Biochemist: The target is AMP-binding protein from Ligilactobacillus acidipiscis, possibly one domain of it, and the binder is a 73-residue minibinder.
Target sequence: MQIYSDNIAHYLIQQKLPIGSPVIVYGGQTFSMLACFLGVVKAGHPYIPVDDQSSPQRLVDISQRSGAEFCLALANLPVDLEDINLVKDEKIKKIFATAHQNADKRIFTQETDIFYPNYFIH
Starting binder: MSPGARARRRRILRERLAAQQPAAKRVMKVVREVDRAQREEGRAGPSPEGSRRLMEALHFMIEVARPHIERLL

Folding the sequences together gives this model.
């Protein structure tokens, strides 16, 4: 679990999102959802959970009102979202399995969490 | 975007992070304990007890985020 959340955080930091921009995490009640929530917060961004039983209109409303620029979709979205970077389940699973050879000892074998600074807080 | 709108957006985002970061830190303690026990037992996945703790942690993080979502709608 810890390694999966660190890999999500690393991926999001590399995307250079606007400071504090929220990330939608769409899916059911799974451990992959928990790993994504933790990864988003570790990267310095708020998470927005959206259950895959939610109506398509609820997802659209949240997307439009939140200003989120990324969606981690652990299930197929019921509608297309405009102006959002969609990371589909297949890619999320690849990110979970990513080996960080140059930093693996610092990320994957460490017992400490990595929480990246957020300029919004400073 | 106007300067006032930028300031309001930054304040809302700060409020969301202020609740979510402590929650994530608490959940990471549970995750580390479950991951350690899984490694010590040589399991491919969490034990039944570890799974229950992780599901409780998931529900906790959903509830932490719920007020911020309801304010959007």
């Amino acid at each position: 679990m810890q390694i999966y959340s660190d890999n999500i955080a690393h991926y999001l930091i590399q995307q250079k999102l606007p400071i504090g921009s929220p990330v939608i995490v769409y899916g059911g009640q799974t451990f992959s959802m928990l790993a994504c929530f933790l990864g988003v917060v570790k990267a310095g961004h708020p998470y927005i959970p959206v259950d895959d039983q939610s109506s398509p209109q609820r997802l659209v409303d949240i997307s439009q009102r939140s200003g989120a620029e990324f969606c981690l979709a652990l299930a197929n979205l019921p509608v297309d979202l405009e102006d959002i970077n969609l990371v589909k389940d297949e890619k999320i699973k690849k990110i979970f399995a990513t080996a960080h050879q140059n930093a693996d000892k610092r990320i994957f074998t460490q017992e400490t969490d990595i929480f990246y600074p957020n300029y919004f807080i400073h | 975007m106007s300067p006032g709108a930028r300031a309001r957006r930054r304040r809302i985002l700060r409020e969301r992070l202020a609740a979510q970061q402590p929650a994530a830190k608490r959940v990471m303690k549970v995750v580390r304990e479950v991951d350690r026990a899984q490694r010590e037992e040589g399991r491919a996945g969490p034990s039944p007890e570890g799974s229950r703790r992780l599901m409780e942690a998931l529900h906790f993080m959903i509830e932490v985020a719920r007020p911020h979502i309801e304010r959007l709608l």
Every structure here, and every verdict on binding, is computed; nothing has been measured. Take Q21R/A24L/A44P first. Is it an upgrade over the running best, which for now is the starting design?

Structural biologist: No, it's a predicted downgrade, so the starting design stays. Residues 21 and 24 sit on the binder's helix 1, and 44 is in the loop. Gln21 packs against the target's Val41, and Arg21 hardly reaches it. Ala24 touches Val41 and Phe115; Leu24 covers Leu38, Val41 and Lys42 instead. Residue 44 has no steady contact either way. Perhaps charged Arg21 suits nonpolar Val41 poorly, but the three changes can't be separated.

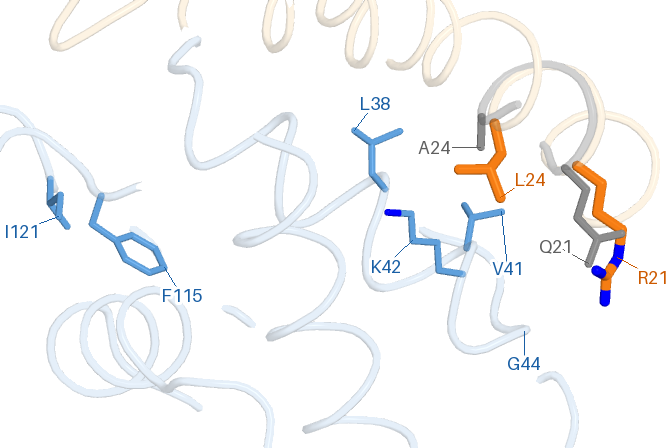
Close-up of Q21R and A24L, old side chains gray and new ones orange, with the target's Leu38, Val41, Lys42, Gly44, Phe115 and Ile121 in blue. These views use one predicted model apiece and draw its polar contacts as dashes; the text counts only contacts that most of the models share.

Biochemist: Next is R10E/D35R/A65L. Is that variant a stronger or weaker binder than the running best?

Structural biologist: Much weaker, by prediction, and the starting design stands. On helix 1, Arg10 packs on the target's Phe120, and Asp35's side chain hydrogen-bonds to the backbone of Met1 and Gln2. On helix 2, Ala65 sits against Tyr47 and Pro49. The variant's modelled placement is too uncertain to read new contacts from. Two of the mutations reverse a charge, which may undo what Arg10 and Asp35 offer.

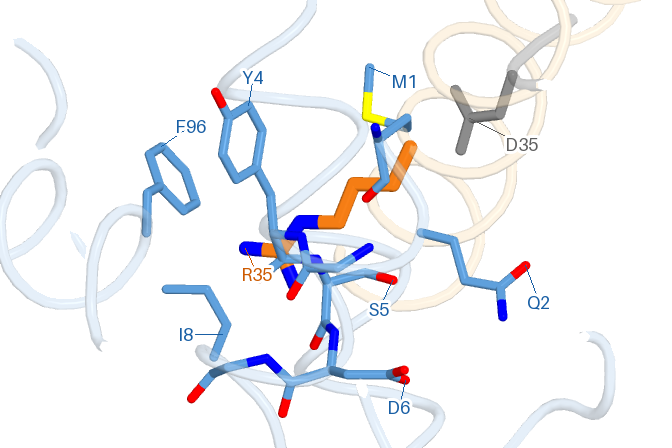
Close-up of D35R, with the variant laid onto the earlier design's pose, near the target's Met1 to Ile8 and Phe96.

Biochemist: Does Q20R/M55L strengthen the binding of the binder to the target?

Structural biologist: No, binding is predicted to get much weaker, and nothing is carried forward. Gln20, on helix 1, packs on the target's Pro46 and Tyr47, and its side chain hydrogen-bonds to Tyr47's backbone. Arg20 keeps none of that. On helix 2, Met55 covers Gln29 and Phe31, while Leu55 only grazes Phe31. The whole binder shifts, and a new salt bridge from Arg6 to Asp83 evidently doesn't compensate. Arginine's extra bulk and charge probably fit badly where glutamine sat.

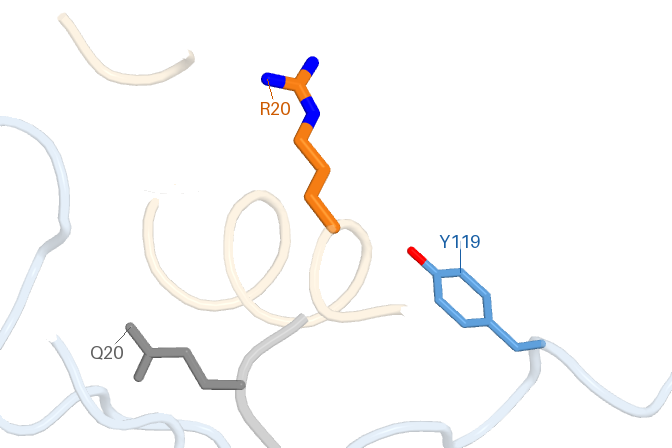
Close-up of Q20R, with the old binder laid onto the new pose, and the target's Tyr119.

Biochemist: Is A24P/R32Y deleterious to binding of the target?

Structural biologist: Yes, strongly deleterious according to the prediction, so the running best is still the start. Both residues are on helix 1. Ala24 loses Val41 and Phe115, leaving Pro24 with a faint touch on His122. Arg32 packs on the target's Glu111 and forms a salt bridge with Asp113; Tyr32 packs on Ile114 instead. The pose moves too. Proline tends to break a helix in mid-run, a likely contributor here.

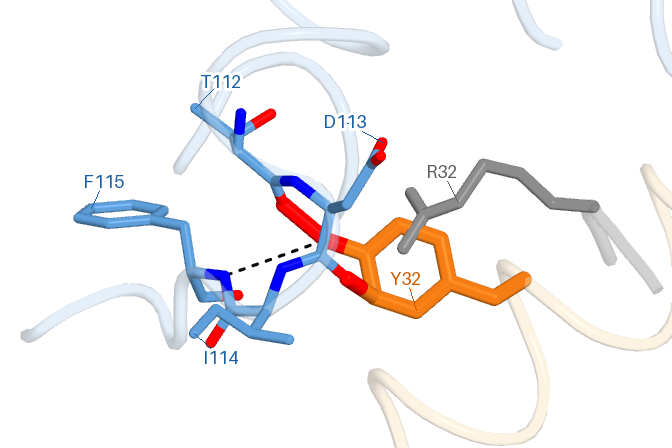
Close-up of R32Y, with the old binder laid onto the new pose, and the target's Thr112, Asp113, Ile114 and Phe115.

Biochemist: Were the binder to carry L17F/V27F/L73Y, how would it fare against the target relative to the running best?

Structural biologist: Likely far worse, so it is set aside. On helix 1, Leu17 packs on the target's Gly44, His45, Pro46 and Ile121; Phe17 only brushes Ile114 and Phe115. Val27 trades Leu38 for Tyr116. In the tail, Tyr73 still packs on Asp61 and Arg65 but gives up Ile62 and a backbone hydrogen bond to Arg65. The pose shifts, and Gln20 loses Pro46 and Tyr47. The larger aromatic rings may simply not fit in the space leucine and valine fill.

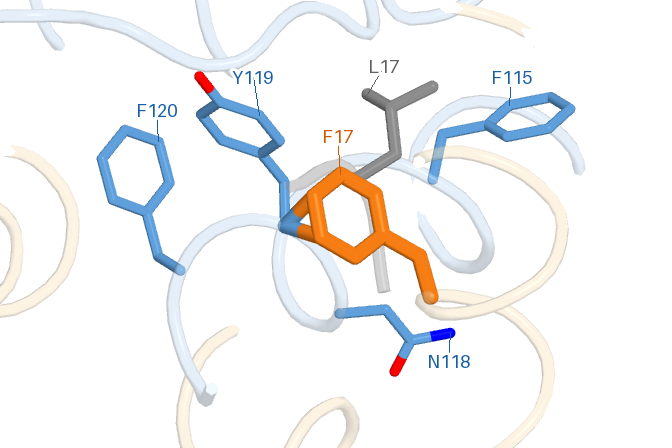
Close-up of L17F, with the old binder laid onto the new pose, and the target's Phe115, Asn118, Tyr119 and Phe120.

Biochemist: Any binding penalty from L54A/L73V?

Structural biologist: Yes, a penalty is predicted, and the starting design remains the reference. Leu54, on helix 2, packs on the target's Phe31 and Leu34; Ala54 keeps Phe31, gains Met1 and loses Leu34. Val73, in the tail, holds on to Ile62 but loses Asp61 and the backbone hydrogen bond to Arg65. Both new side chains are smaller, so they probably bury less nonpolar surface.

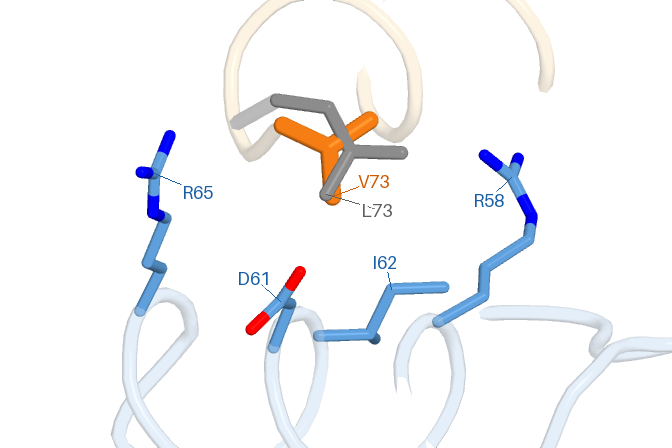
Close-up of L73V beside the target's Arg58, Asp61, Ile62 and Arg65.

Biochemist: Is R32F/A65F/L72A an upgrade over the running best?

Structural biologist: No, the model calls it a downgrade, and the start is kept. On helix 1, Phe32 gives up the contact with the target's Glu111 and the salt bridge with Asp113, for a light touch on Gln2. On helix 2, Phe65 loses Pro49 and most of Tyr47, and Ala72 loses Arg65 and Ser66 altogether. The pose shifts as well. An uncharged ring can't replace arginine's attraction to two acidic residues, which may be part of the loss.

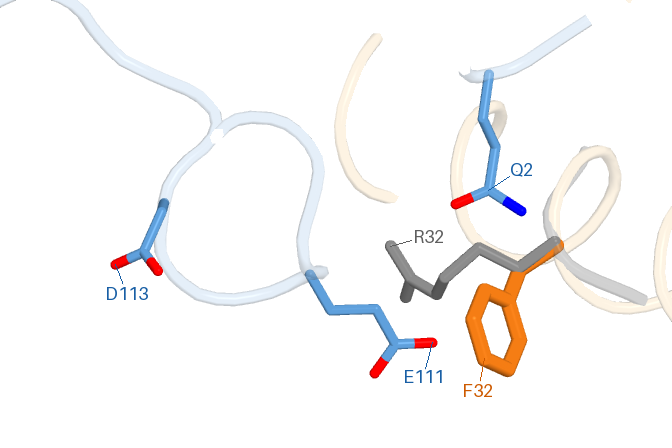
Close-up of R32F beside the target's Gln2, Glu111 and Asp113.

Biochemist: Is the R14D/L17Y/A57F variant a stronger or weaker binder than the running best?

Structural biologist: Far weaker, as predicted, so it goes no further. The contacts don't explain why. On helix 1, Asp14 packs on the target's Phe120, which Arg14 only grazed. Tyr17 keeps Gly44, His45 and Pro46, adds Val41, Asn118 and Phe120, and hydrogen-bonds to Val41's backbone. On helix 2, residue 57 lightly touches Leu34 before and after. Arg32 does lose Glu111, but that seems a small change for so large a fall.

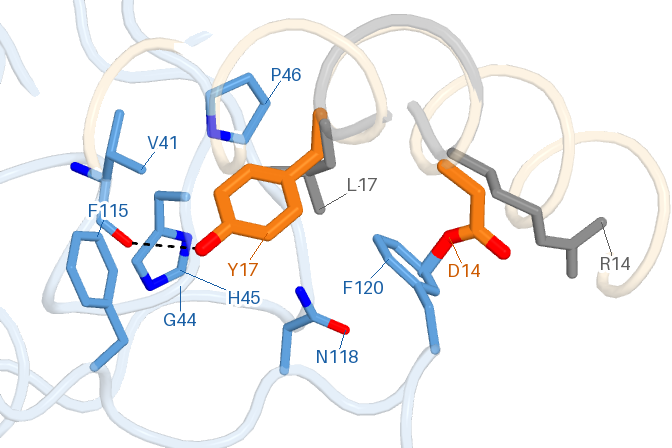
Close-up of R14D and L17Y beside the target's Val41, Gly44, His45, Pro46, Phe115, Asn118 and Phe120.

Biochemist: Does V27A/M28L strengthen the binding of the binder to the target?

Structural biologist: No, binding is expected to stay about the same, and the starting design is retained. Both residues are on helix 1. Ala27 touches the target's Leu38 more lightly than Val27 does. Leu28 keeps Leu38, Lys42 and Asp113 but drops Gln2. Leucine and methionine are similar in size and both nonpolar, which fits such a small effect.

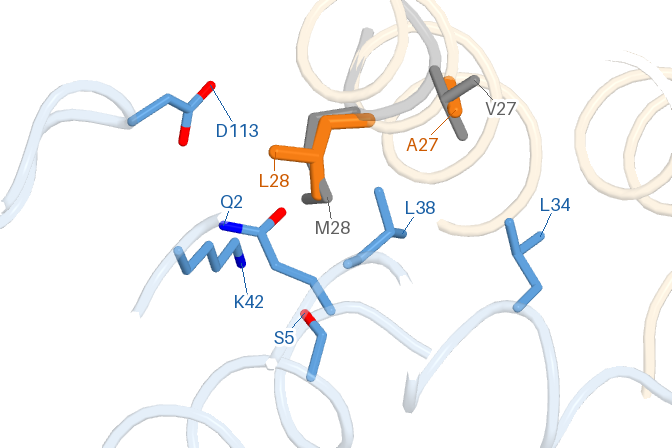
Close-up of V27A and M28L beside the target's Gln2, Ser5, Leu34, Leu38, Lys42 and Asp113.

Biochemist: Is A24R/A57F deleterious to binding of the target?

Structural biologist: Yes, markedly deleterious in the prediction, and the running best is unchanged. Arg24, on helix 1, packs on the target's Leu38, Val41 and Lys42, whereas Ala24 met Val41 and Phe115. Phe57, on helix 2, still only skims Leu34. Arg32 loses its salt bridge with Asp113. Putting arginine beside positively charged Lys42 probably costs something, though A57F came along too.

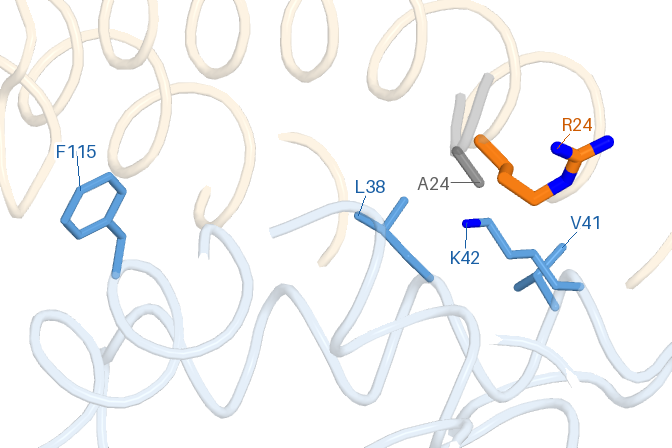
Close-up of A24R beside the target's Leu38, Val41, Lys42 and Phe115.

Biochemist: Were the binder to carry R11N/L72V/L73V, how would it fare relative to the running best?

Structural biologist: Likely worse, so the start still leads. Residue 11, on helix 1, has no steady contact before or after. At the end of helix 2, Val72 still packs on the target's Arg65 and Ser66 but loses a backbone hydrogen bond to Arg65. Val73 loses Asp61, Ile62 and its own backbone hydrogen bond, keeping a trace of Arg65. The shorter side chains may hold the tail less firmly.

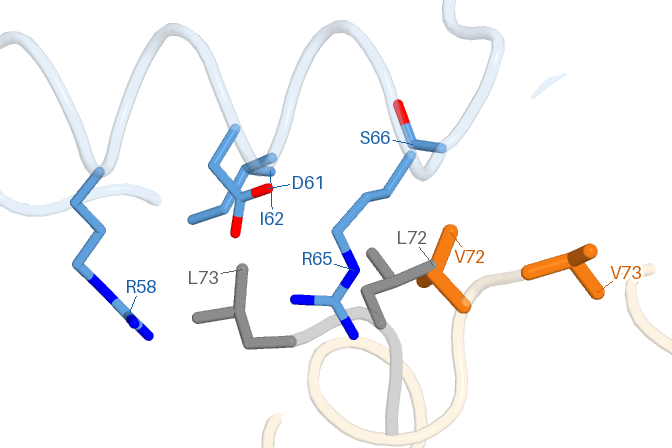
Close-up of L72V and L73V beside the target's Arg58, Asp61, Ile62, Arg65 and Ser66.

Biochemist: Any binding penalty from A24L/A44P/I69T?

Structural biologist: None; it's a predicted bonus, and all three mutations carry forward in a new running best. On helix 1, Leu24 again covers the target's Leu38, Val41 and Lys42. Pro44, in the loop, touches nothing. On helix 2, Thr69 keeps Ile62 but gives up Ile48 and Pro49. Leucine's larger nonpolar side chain plausibly helps beside Leu38 and Val41. Still, A24L/A44P also appeared in the first trial, with Q21R and a worse result. Either Q21R hurts, I69T helps, or both.

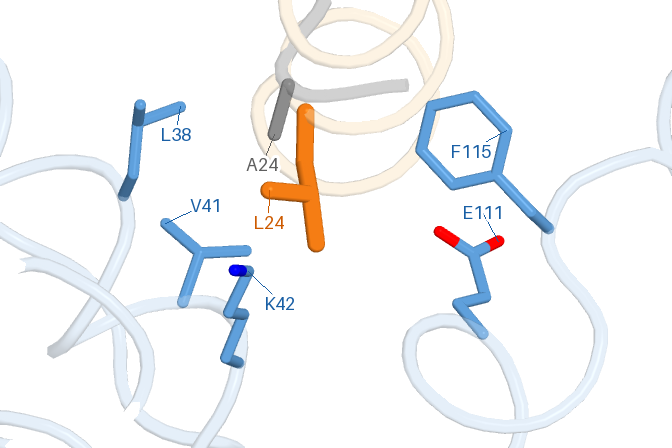
Close-up of A24L beside the target's Leu38, Val41, Lys42, Glu111 and Phe115.

Biochemist: On that new background, is M55H/I62G/T69V an upgrade?

Structural biologist: No, it's predicted to be a steep downgrade, and the running best keeps Met55, Ile62 and Thr69. All three are on helix 2. His55 keeps the target's Phe31 but not Gln29, and His59 loses its hydrogen bond to Gln29. Gly62 barely meets Phe37, where Ile62 packed. Val69 still packs on the target's Ile62. Glycine removes a nonpolar side chain and loosens a helix, so I62G is a plausible culprit, not a proven one.

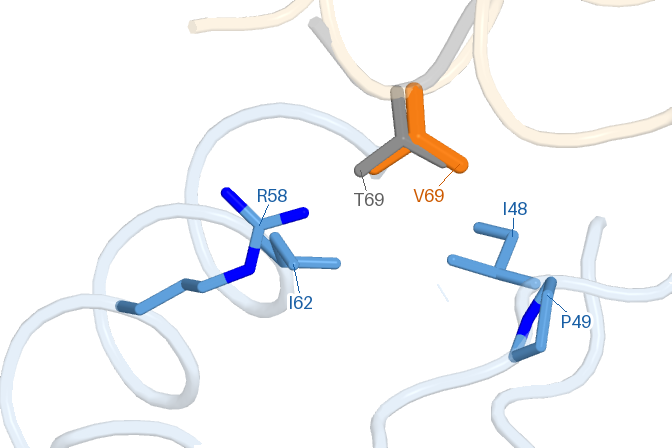
Close-up of T69V beside the target's Ile48, Pro49, Arg58 and Ile62.

Biochemist: Is the K29G/A57L/L73K variant a stronger or weaker binder than the running best?

Structural biologist: Much weaker, the prediction says, so none of it is kept. Residue 29, on helix 1, has no steady contact either way. Leu57, on helix 2, packs on the target's Leu34 more fully than alanine. In the tail, Leu73 packs on Arg58, Asp61 and Ile62; Lys73 loses that packing, though its backbone hydrogen bond to Arg65 survives. The pose shifts. Lys73 also lies near Arg58, and the two positive charges probably repel.

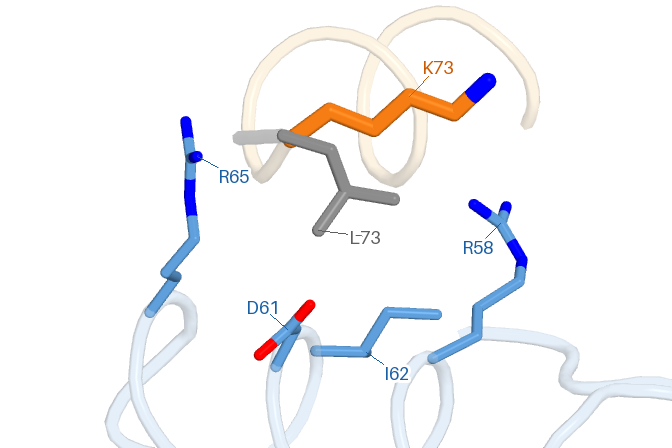
Close-up of L73K beside the target's Arg58, Asp61, Ile62 and Arg65.

Biochemist: Does L58F/L73F strengthen the binding of the binder to the target?

Structural biologist: No, binding is modelled as far weaker, and the running best holds. Phe58, on helix 2, packs on the same target residues as Leu58: Gln29, Met33, Leu34 and Phe37. Its contacts therefore explain nothing. Phe73, in the tail, packs on Arg65 but loses Arg58, Asp61, Ile62 and the backbone hydrogen bond to Arg65. The bulkier ring may not settle where leucine does.

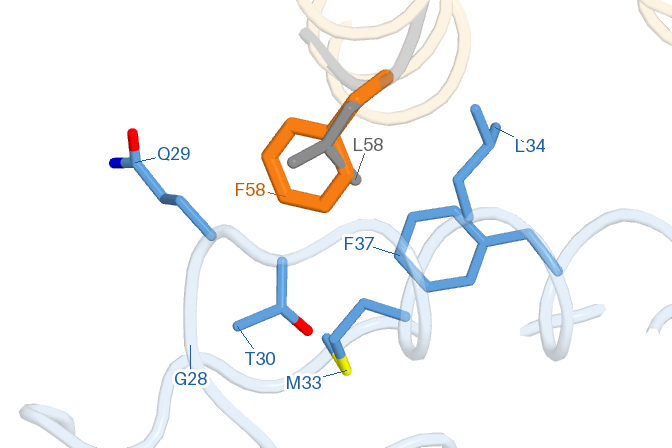
Close-up of L58F beside the target's Gly28, Gln29, Thr30, Met33, Leu34 and Phe37.

Biochemist: Is R16M/S51L deleterious to binding of the target?

Structural biologist: No; it is predicted to be advantageous, and both mutations join the running best. Met16, on helix 1, packs on the target's Pro46 and Ile48, just as Arg16 did. Leu51, on helix 2, keeps Phe31 and adds Phe120. Asp35 loses its contacts with Met1, evidently a bearable cost. Both swaps put a nonpolar side chain against nonpolar neighbors, a likely benefit, though their shares can't be divided.

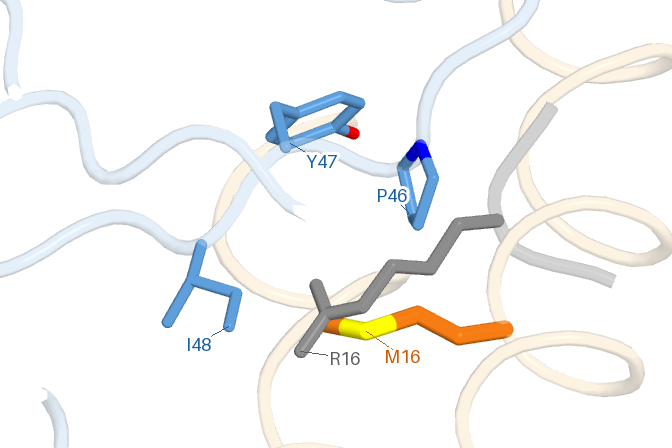
Close-up of R16M beside the target's Pro46, Tyr47 and Ile48.

Biochemist: So which design ends up as the overall best?

Structural biologist: This one, carrying R16M/A24L/A44P/S51L/I69T and predicted to bind far better than the start.
Final binder: MSPGARARRRRILREMLAAQQPALKRVMKVVREVDRAQREEGRPGPSPEGLRRLMEALHFMIEVARPHTERLL

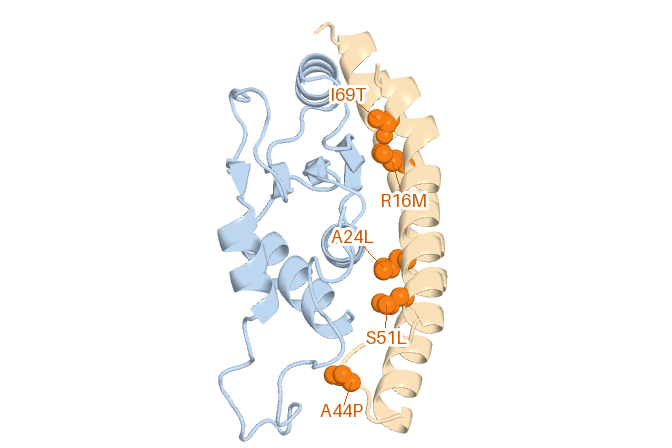
The whole final complex, target pale blue and binder pale orange, with the side chains that differ from the start shown as orange spheres.

Biochemist: What does this target want from a binder?

Structural biologist: The predictions favor two helices with nonpolar faces. On helix 1, Leu17, Leu24, Val27 and Met28 line the target's Leu38, Val41 and Gly44 to Pro46, with Met16 on Pro46 and Ile48. Position 24 seems to want leucine; arginine and proline both came with large losses. Position 17 favors leucine over phenylalanine or tyrosine. Gln20 is worth keeping for its hydrogen bond to Tyr47's backbone.

On helix 2, Leu51, Leu54, Met55, Leu58, Met61 and Ile62 cover Phe31, Leu34 and Phe37. Medium-sized nonpolar side chains suit this stretch. Ala65 is best left small, since leucine and phenylalanine both came with losses. In the tail, Leu73 outdid valine, tyrosine, lysine and phenylalanine in every combination tried, and Leu72 outdid alanine and valine.

What to avoid is new positive charge near Lys42 or Arg58, proline or glycine within the helices, and aromatic rings in leucine's place. Most of these mutations came in groups, so each is a lean, not a rule.